Designing a minibinder for a bacterial DUF2007 domain-containing protein

The target is a bacterial DUF2007 domain-containing protein, with the sequence: MLERDLKELLAVEGSLEAEIIKSKLESFAIPVLLQYEAVGRIFGITMNGLGKVKIMVPESFLEEARKVLAE

The starting design is a 90-residue minibinder: SFGEQLLKQAKAVLRILQQNSKEAMEFYSEEVLQNHLDLIKIAISELKEAAKKVKDKKIKKEIKKYIKKFSKLKKEVEKYIKKLKKERNQ

A model of the two together, with the target as the first chain:
Amino acid sequence: MLERDLKELLAVEGSLEAEIIKSKLESFAIPVLLQYEAVGRIFGITMNGLGKVKIMVPESFLEEARKVLAE
Amino acid sequence: SFGEQLLKQAKAVLRILQQNSKEAMEFYSEEVLQNHLDLIKIAISELKEAAKKVKDKKIKKEIKKYIKKFSKLKKEVEKYIKKLKKERNQ
């Protein structure tokens, strides 16, 4: 059973960047959950609705995750 | 057009929220699931407003189909959150 105490590692703009980071962390066996956020309207001409994404990891993996992203 | 762009956004947002809600369930994350429930409610509200304003009958019908799809996801997430709350109260 995965840990329920998830912490924000970082936030990025856009789902493409978020998926790239998630894939990298998962290749090091770090569990990742993305938390999408609306910026303005979800459906709009001037906004990419779910464009801001928080990259969440269990607290026990935070230091390892930081080291992976620093490389 | 506005209607065609809206439907493209609805398809993309629905796919994201469907996949991410499934992952949040696998993590047993009530917090992320509640966040997604709030996003789903907003999406439904915006689609309903768009359905009132769009004149093209074909596009309006498609918007209503997406409202139903988002509503189904809403119910699935609500059911799972209720399950998690019951398990906390053991």

All structures and binding outcomes here come from a predictive model, not from experiment.

The first step edits the binder with L6H in helix 1 and I42V in helix 2. Predicted affinity is higher. H6 keeps leucine's contact with target F43, while the smaller V42 touches target G40 and R41 as well as I42. Valine may fit this loop more closely, though either edit could be responsible. Both carry forward.

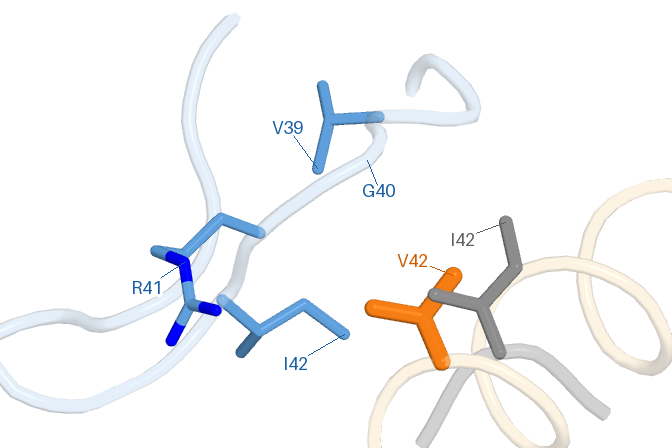
I42V beside target G40, R41 and I42, with the old side chain gray, the new one orange and target residues blue. Each close-up shows one of several predicted models, with close polar atoms joined by dashes; only those that persist from model to model count as bonds in the text.

The next step combines Q9E in helix 1 with K41R and V42K in helix 2, and underperforms the running best in silico. E9 loses glutamine's hydrogen bond to the backbone of target T46, and position 41 makes no lasting contact either way. K42 bonds to the backbone of target G40, but binder L39 loses target I42, so the long lysine may disturb nearby packing.

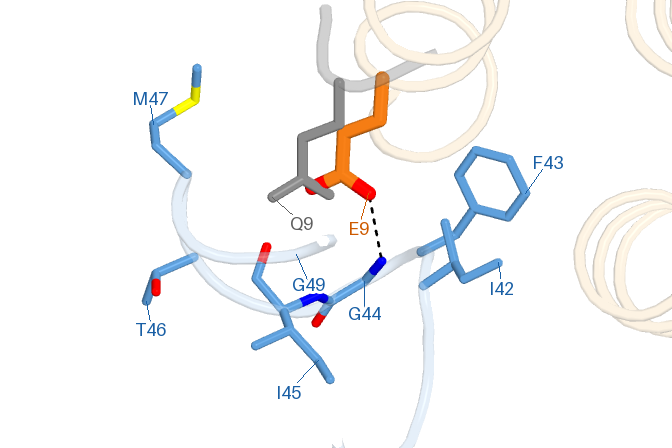
Q9E near target F43, G44 and T46.

V13I in helix 1, with Y28N in the loop between helices, comes out behind in the prediction. I13 meets the same target I42, F43 and L50 as valine, yet binder L39 loses target L50 and binder A43 loses target F43, suggesting crowding. N28 only grazes target M1, where tyrosine rested.

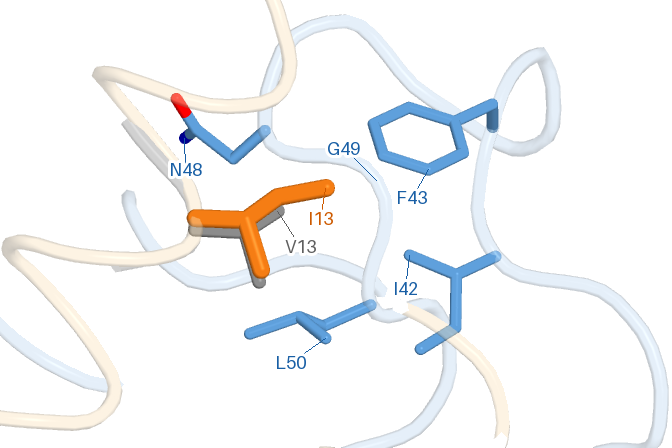
V13I among target I42, F43 and L50.

With A10M and F27K in helix 1, predicted affinity is much lower. M10 still touches target F43. The F27 ring lay across target R4, L6, P31, V32 and L33, whereas lysine reaches only L33, plausibly a poor cover for this largely nonpolar patch.

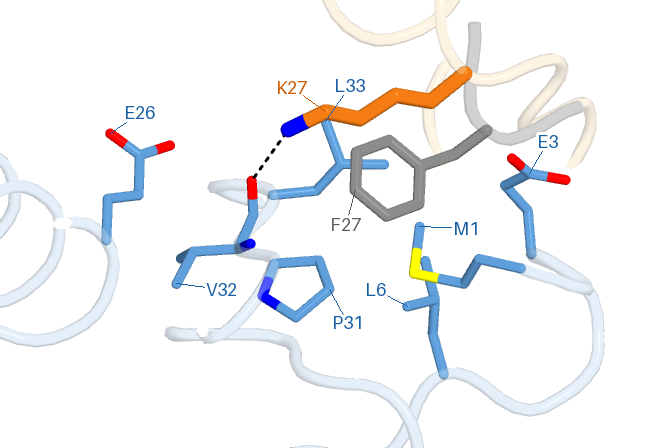
F27K beside target L6, P31, V32 and L33.

Q9E and Y28N return, joined by N35S in helix 2, and the design outperforms the running best in silico. E9 retains target F43 and its bond to the G44 backbone, and N28 now touches target L2. Where N35 made only glancing contact, S35 rests against target Q35 and hydrogen-bonds to the backbone of target Y36 and A38. Binder H36 also gains a backbone bond to target Y36. The short serine may let the helix settle closer, although its effect is not isolated. All three edits carry forward.

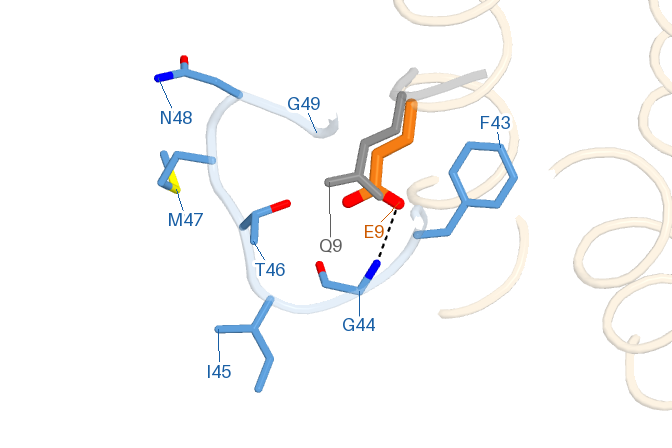
Q9E near target F43, G44 and T46.

A10Q and F27M in helix 1 leave the design far less likely to bind, by the model. Q10 trades contact with target F43 for a hydrogen bond to target R41. M27 keeps only target L33 from the ring's broad footprint, so hydrophobicity alone may not suffice there.

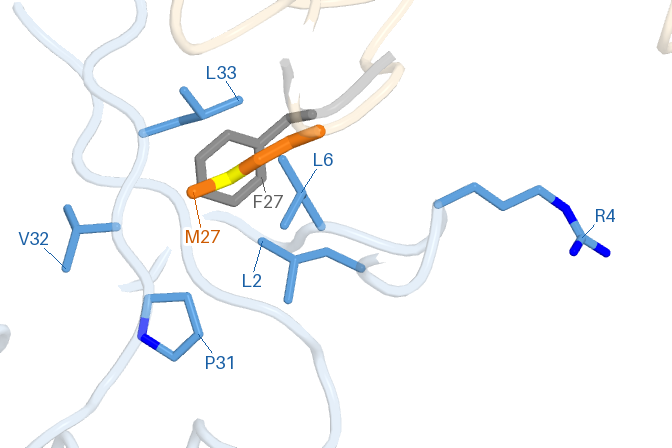
F27M beside target R4, L6, P31 and L33.

Pairing A10V with N20Y, also in helix 1, puts the design far behind in the prediction. Y20 keeps asparagine's contact with target Y36, adds K22 and L34, and hydrogen-bonds to target E19. V10 still meets target F43, but binder H6 no longer does. Added bulk at either site may displace the helix.

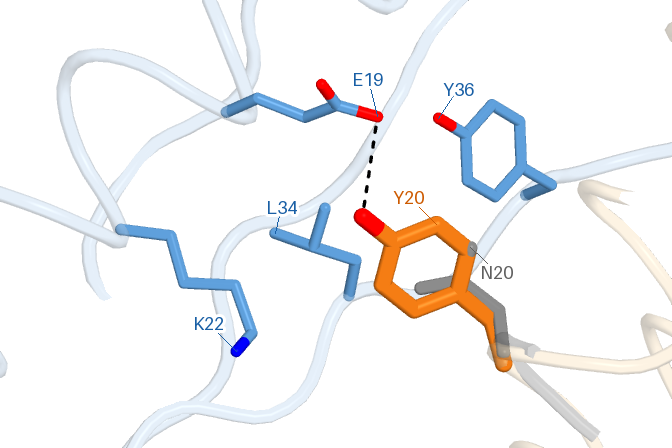
N20Y near target E19, K22, L34 and Y36.

For A43I and E46D in helix 2, predicted affinity is lower. I43 touches target I42 instead of F43. E46 bonded to the backbone of both residues, while the shorter D46 keeps the I42 bond and forms a salt bridge with target R41. Binder V13 also loses target I42 and F43, suggesting a loosened hydrophobic cluster.

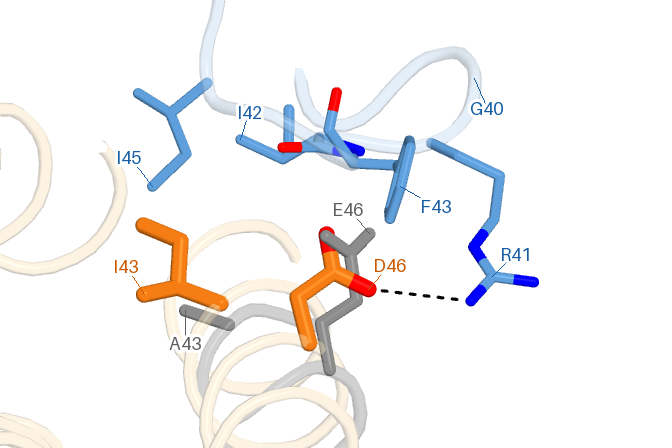
E46D and A43I beside target R41, I42 and F43.

I16F in helix 1 with L39G in helix 2 underperforms by a wide margin in silico. F16 extends isoleucine's contacts with target Y36 and L50 to S15, L34 and V53. Glycine, however, gives up nearly all of leucine's packing against target Y36, E37, A38 and I42. It probably leaves a cavity, and it also tends to destabilize helices.

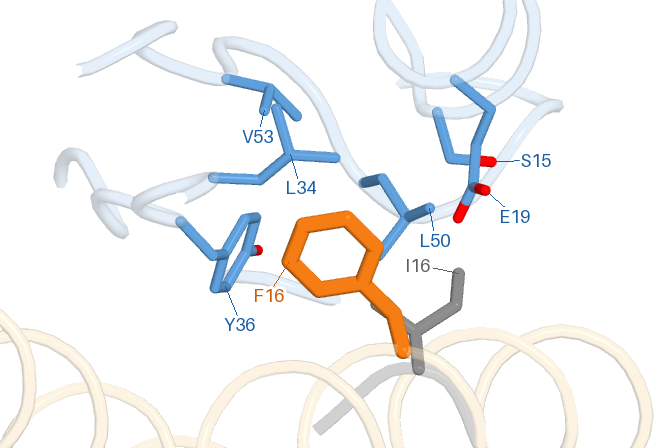
I16F among target S15, L34, Y36, L50 and V53.

The helix 1 edits A10E, E23S and F27L give a much lower predicted affinity. The binder shifts position, and E10 leaves target F43 for a salt bridge with target R41. S23 cannot keep glutamate's salt bridge to target K22, and L27 retains only target L33. The new charge pair apparently cannot repay these losses.

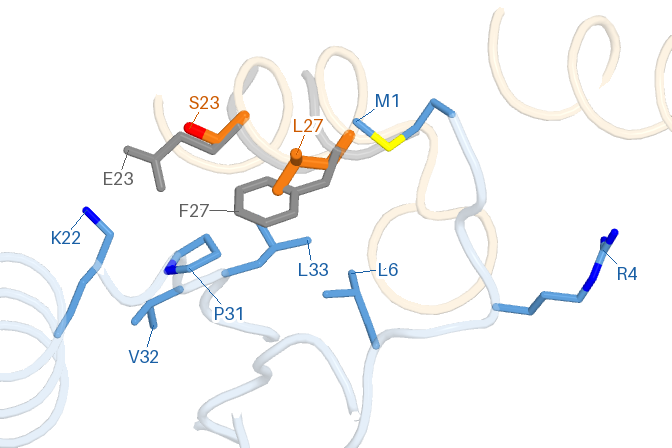
F27L and E23S near target L6, K22, P31 and L33.

L39M and E46F in helix 2 come out far behind in the prediction. M39 keeps target Y36 and I42 but loses E37 and A38. F46 touches target F43, but its ring cannot reproduce glutamate's hydrogen bonds to the loop backbone, which may be what holds this region in place.

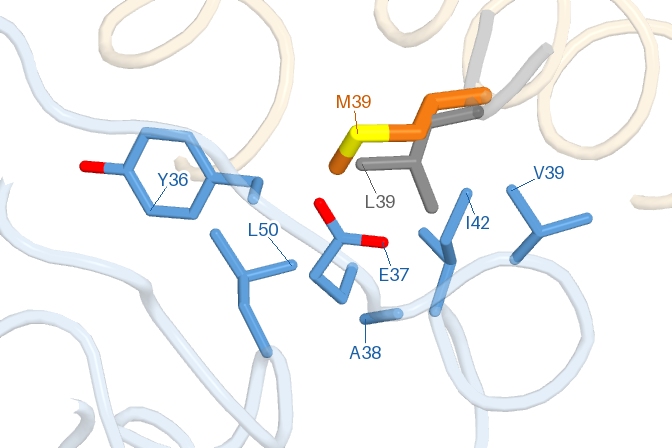
L39M beside target Y36, E37, A38 and I42.

With D38E and L39K in helix 2, the model finds binding far less likely. Position 38 goes from brushing target A38 to no stable contact. K39 meets target E37 and V39, losing Y36, A38 and I42. The binder moves, and its A10 and V13 leave target F43, consistent with a charge being unwelcome in leucine's nonpolar site.

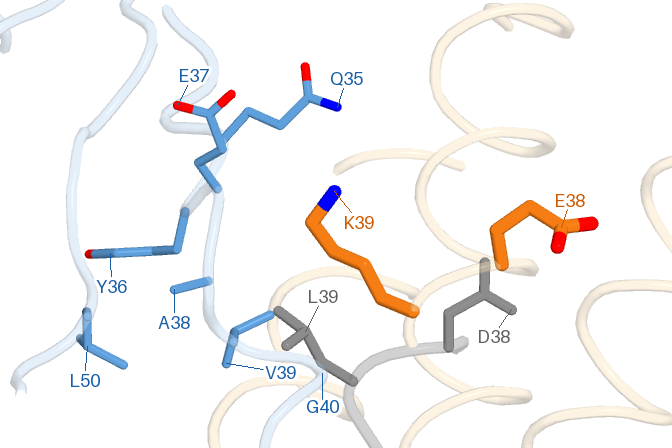
L39K and D38E near target Y36, E37, A38 and V39.

Next come H6W and E9H in helix 1 and N28M in the loop. Predicted affinity is far lower. Previously, H6 and E9 lay against target F43, and N28 against target L2. The model cannot place this variant reliably, so contacts offer no explanation.

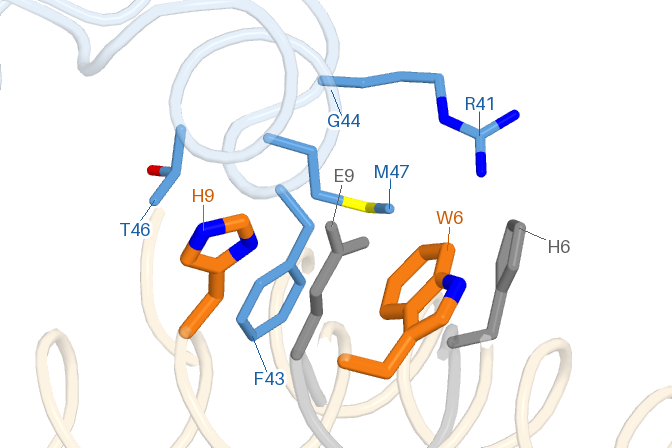
E9H and H6W near target F43 and G44.

V13F in helix 1, with A43I and E46L in helix 2, strongly underperforms in silico. F13 keeps only target L50, I43 has no consistent contact, and L46 touches target F43 without glutamate's backbone bonds. This part of the interface seems to need small nonpolar residues alongside a polar anchor.

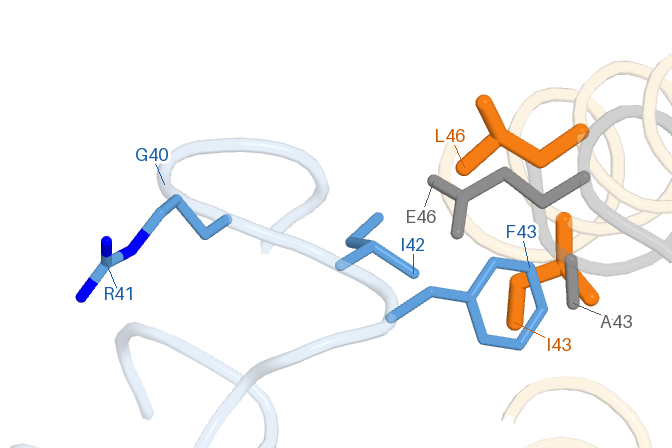
E46L and A43I near target R41, I42 and F43.

E9W in helix 1 and L39H in helix 2 make the design much less likely to bind, by the model. W9 exchanges target F43 and G44 for I42 and I45. H39 bonds to the backbone of target Y36 and V39 but loses I42. Binder A10 and V13 lose target F43, suggesting that the new contacts come at the expense of the hydrophobic cluster.

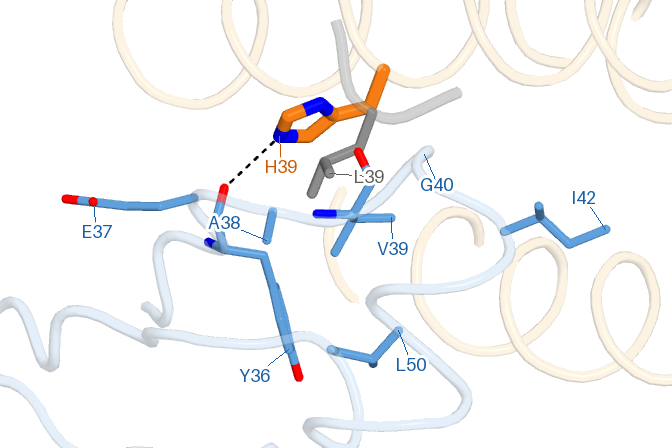
L39H beside target Y36, A38, V39 and I42.

Combining E23W in helix 1, N28E in the loop and L39F in helix 2 lowers predicted affinity. W23 touches target K22 without the salt bridge, while E28 forms one with target R4, which binder F27 loses. F39 preserves leucine's contacts, perhaps explaining why this setback is milder than the others involving position 39.

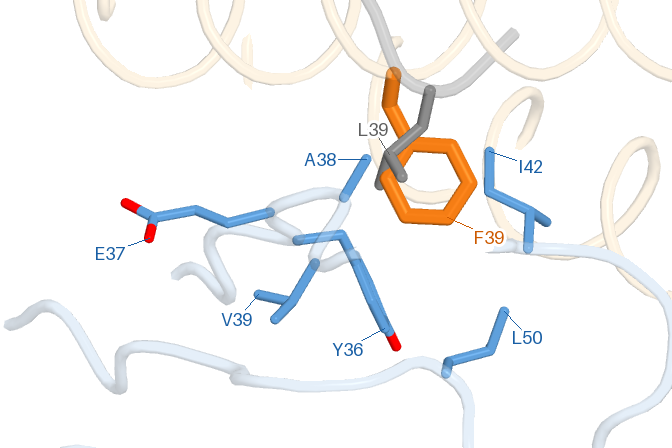
L39F among target Y36, E37, A38 and I42.

E23F in helix 1, with V32I and S35E in helix 2, falls far behind in the prediction. The binder shifts as F23 abandons target K22 for L6, P31, V32 and L33, the patch that binder F27 covered. I32 moves from target L33 and Q35 to L6. E35 bonds to target Q35 but loses serine's backbone bonds. Competition between the rings may pull the binder out of register.

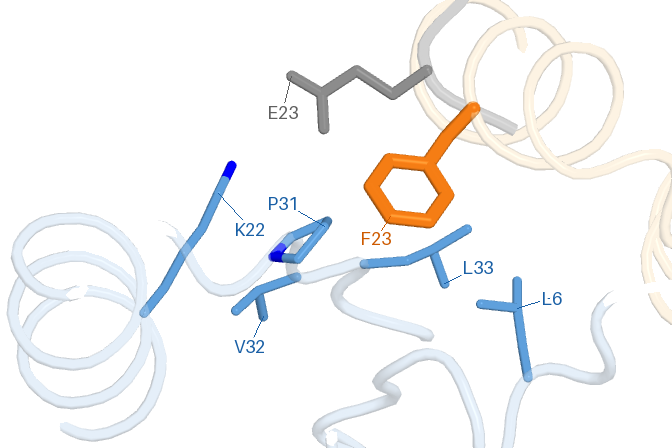
E23F near target L6, K22, P31, V32 and L33.

The overall best comes from the fifth step and carries L6H, Q9E, Y28N, N35S and I42V. It has a confidently modelled interface and far outperforms the starting design in silico. Its sequence is: SFGEQHLKEAKAVLRILQQNSKEAMEFNSEEVLQSHLDLIKVAISELKEAAKKVKDKKIKKEIKKYIKKFSKLKKEVEKYIKKLKKERNQ

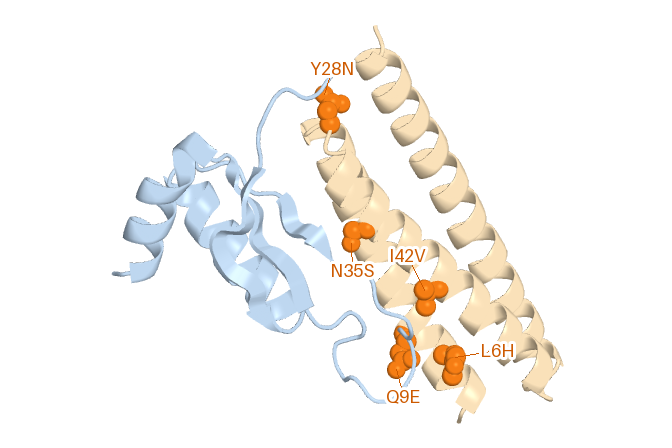
The final complex, with the target pale blue, the binder pale orange and side chains that differ from the start as orange spheres.

The predictions favor a binder that surrounds target I42 and F43 with compact nonpolar side chains at positions 10, 13, 42 and 43, while E46 bonds to that loop's backbone. They favor leucine at 39 against target Y36 to I42, and a small hydrogen-bonding residue at 35 beside target Y36 and A38. Farther along, they favor an aromatic ring at 27 over target L6 and P31 to L33, and an acid at 23 facing target K22.

The changes to avoid, by the model, are added bulk around target F43, glycine or polar residues at 39, and loss of the ring at 27 or the glutamate at 46. These preferences are inferred from grouped edits, and position 27 in particular never changes without position 10. Across the steps, a new salt bridge or hydrogen bond does not rescue a design that gives up its hydrophobic packing.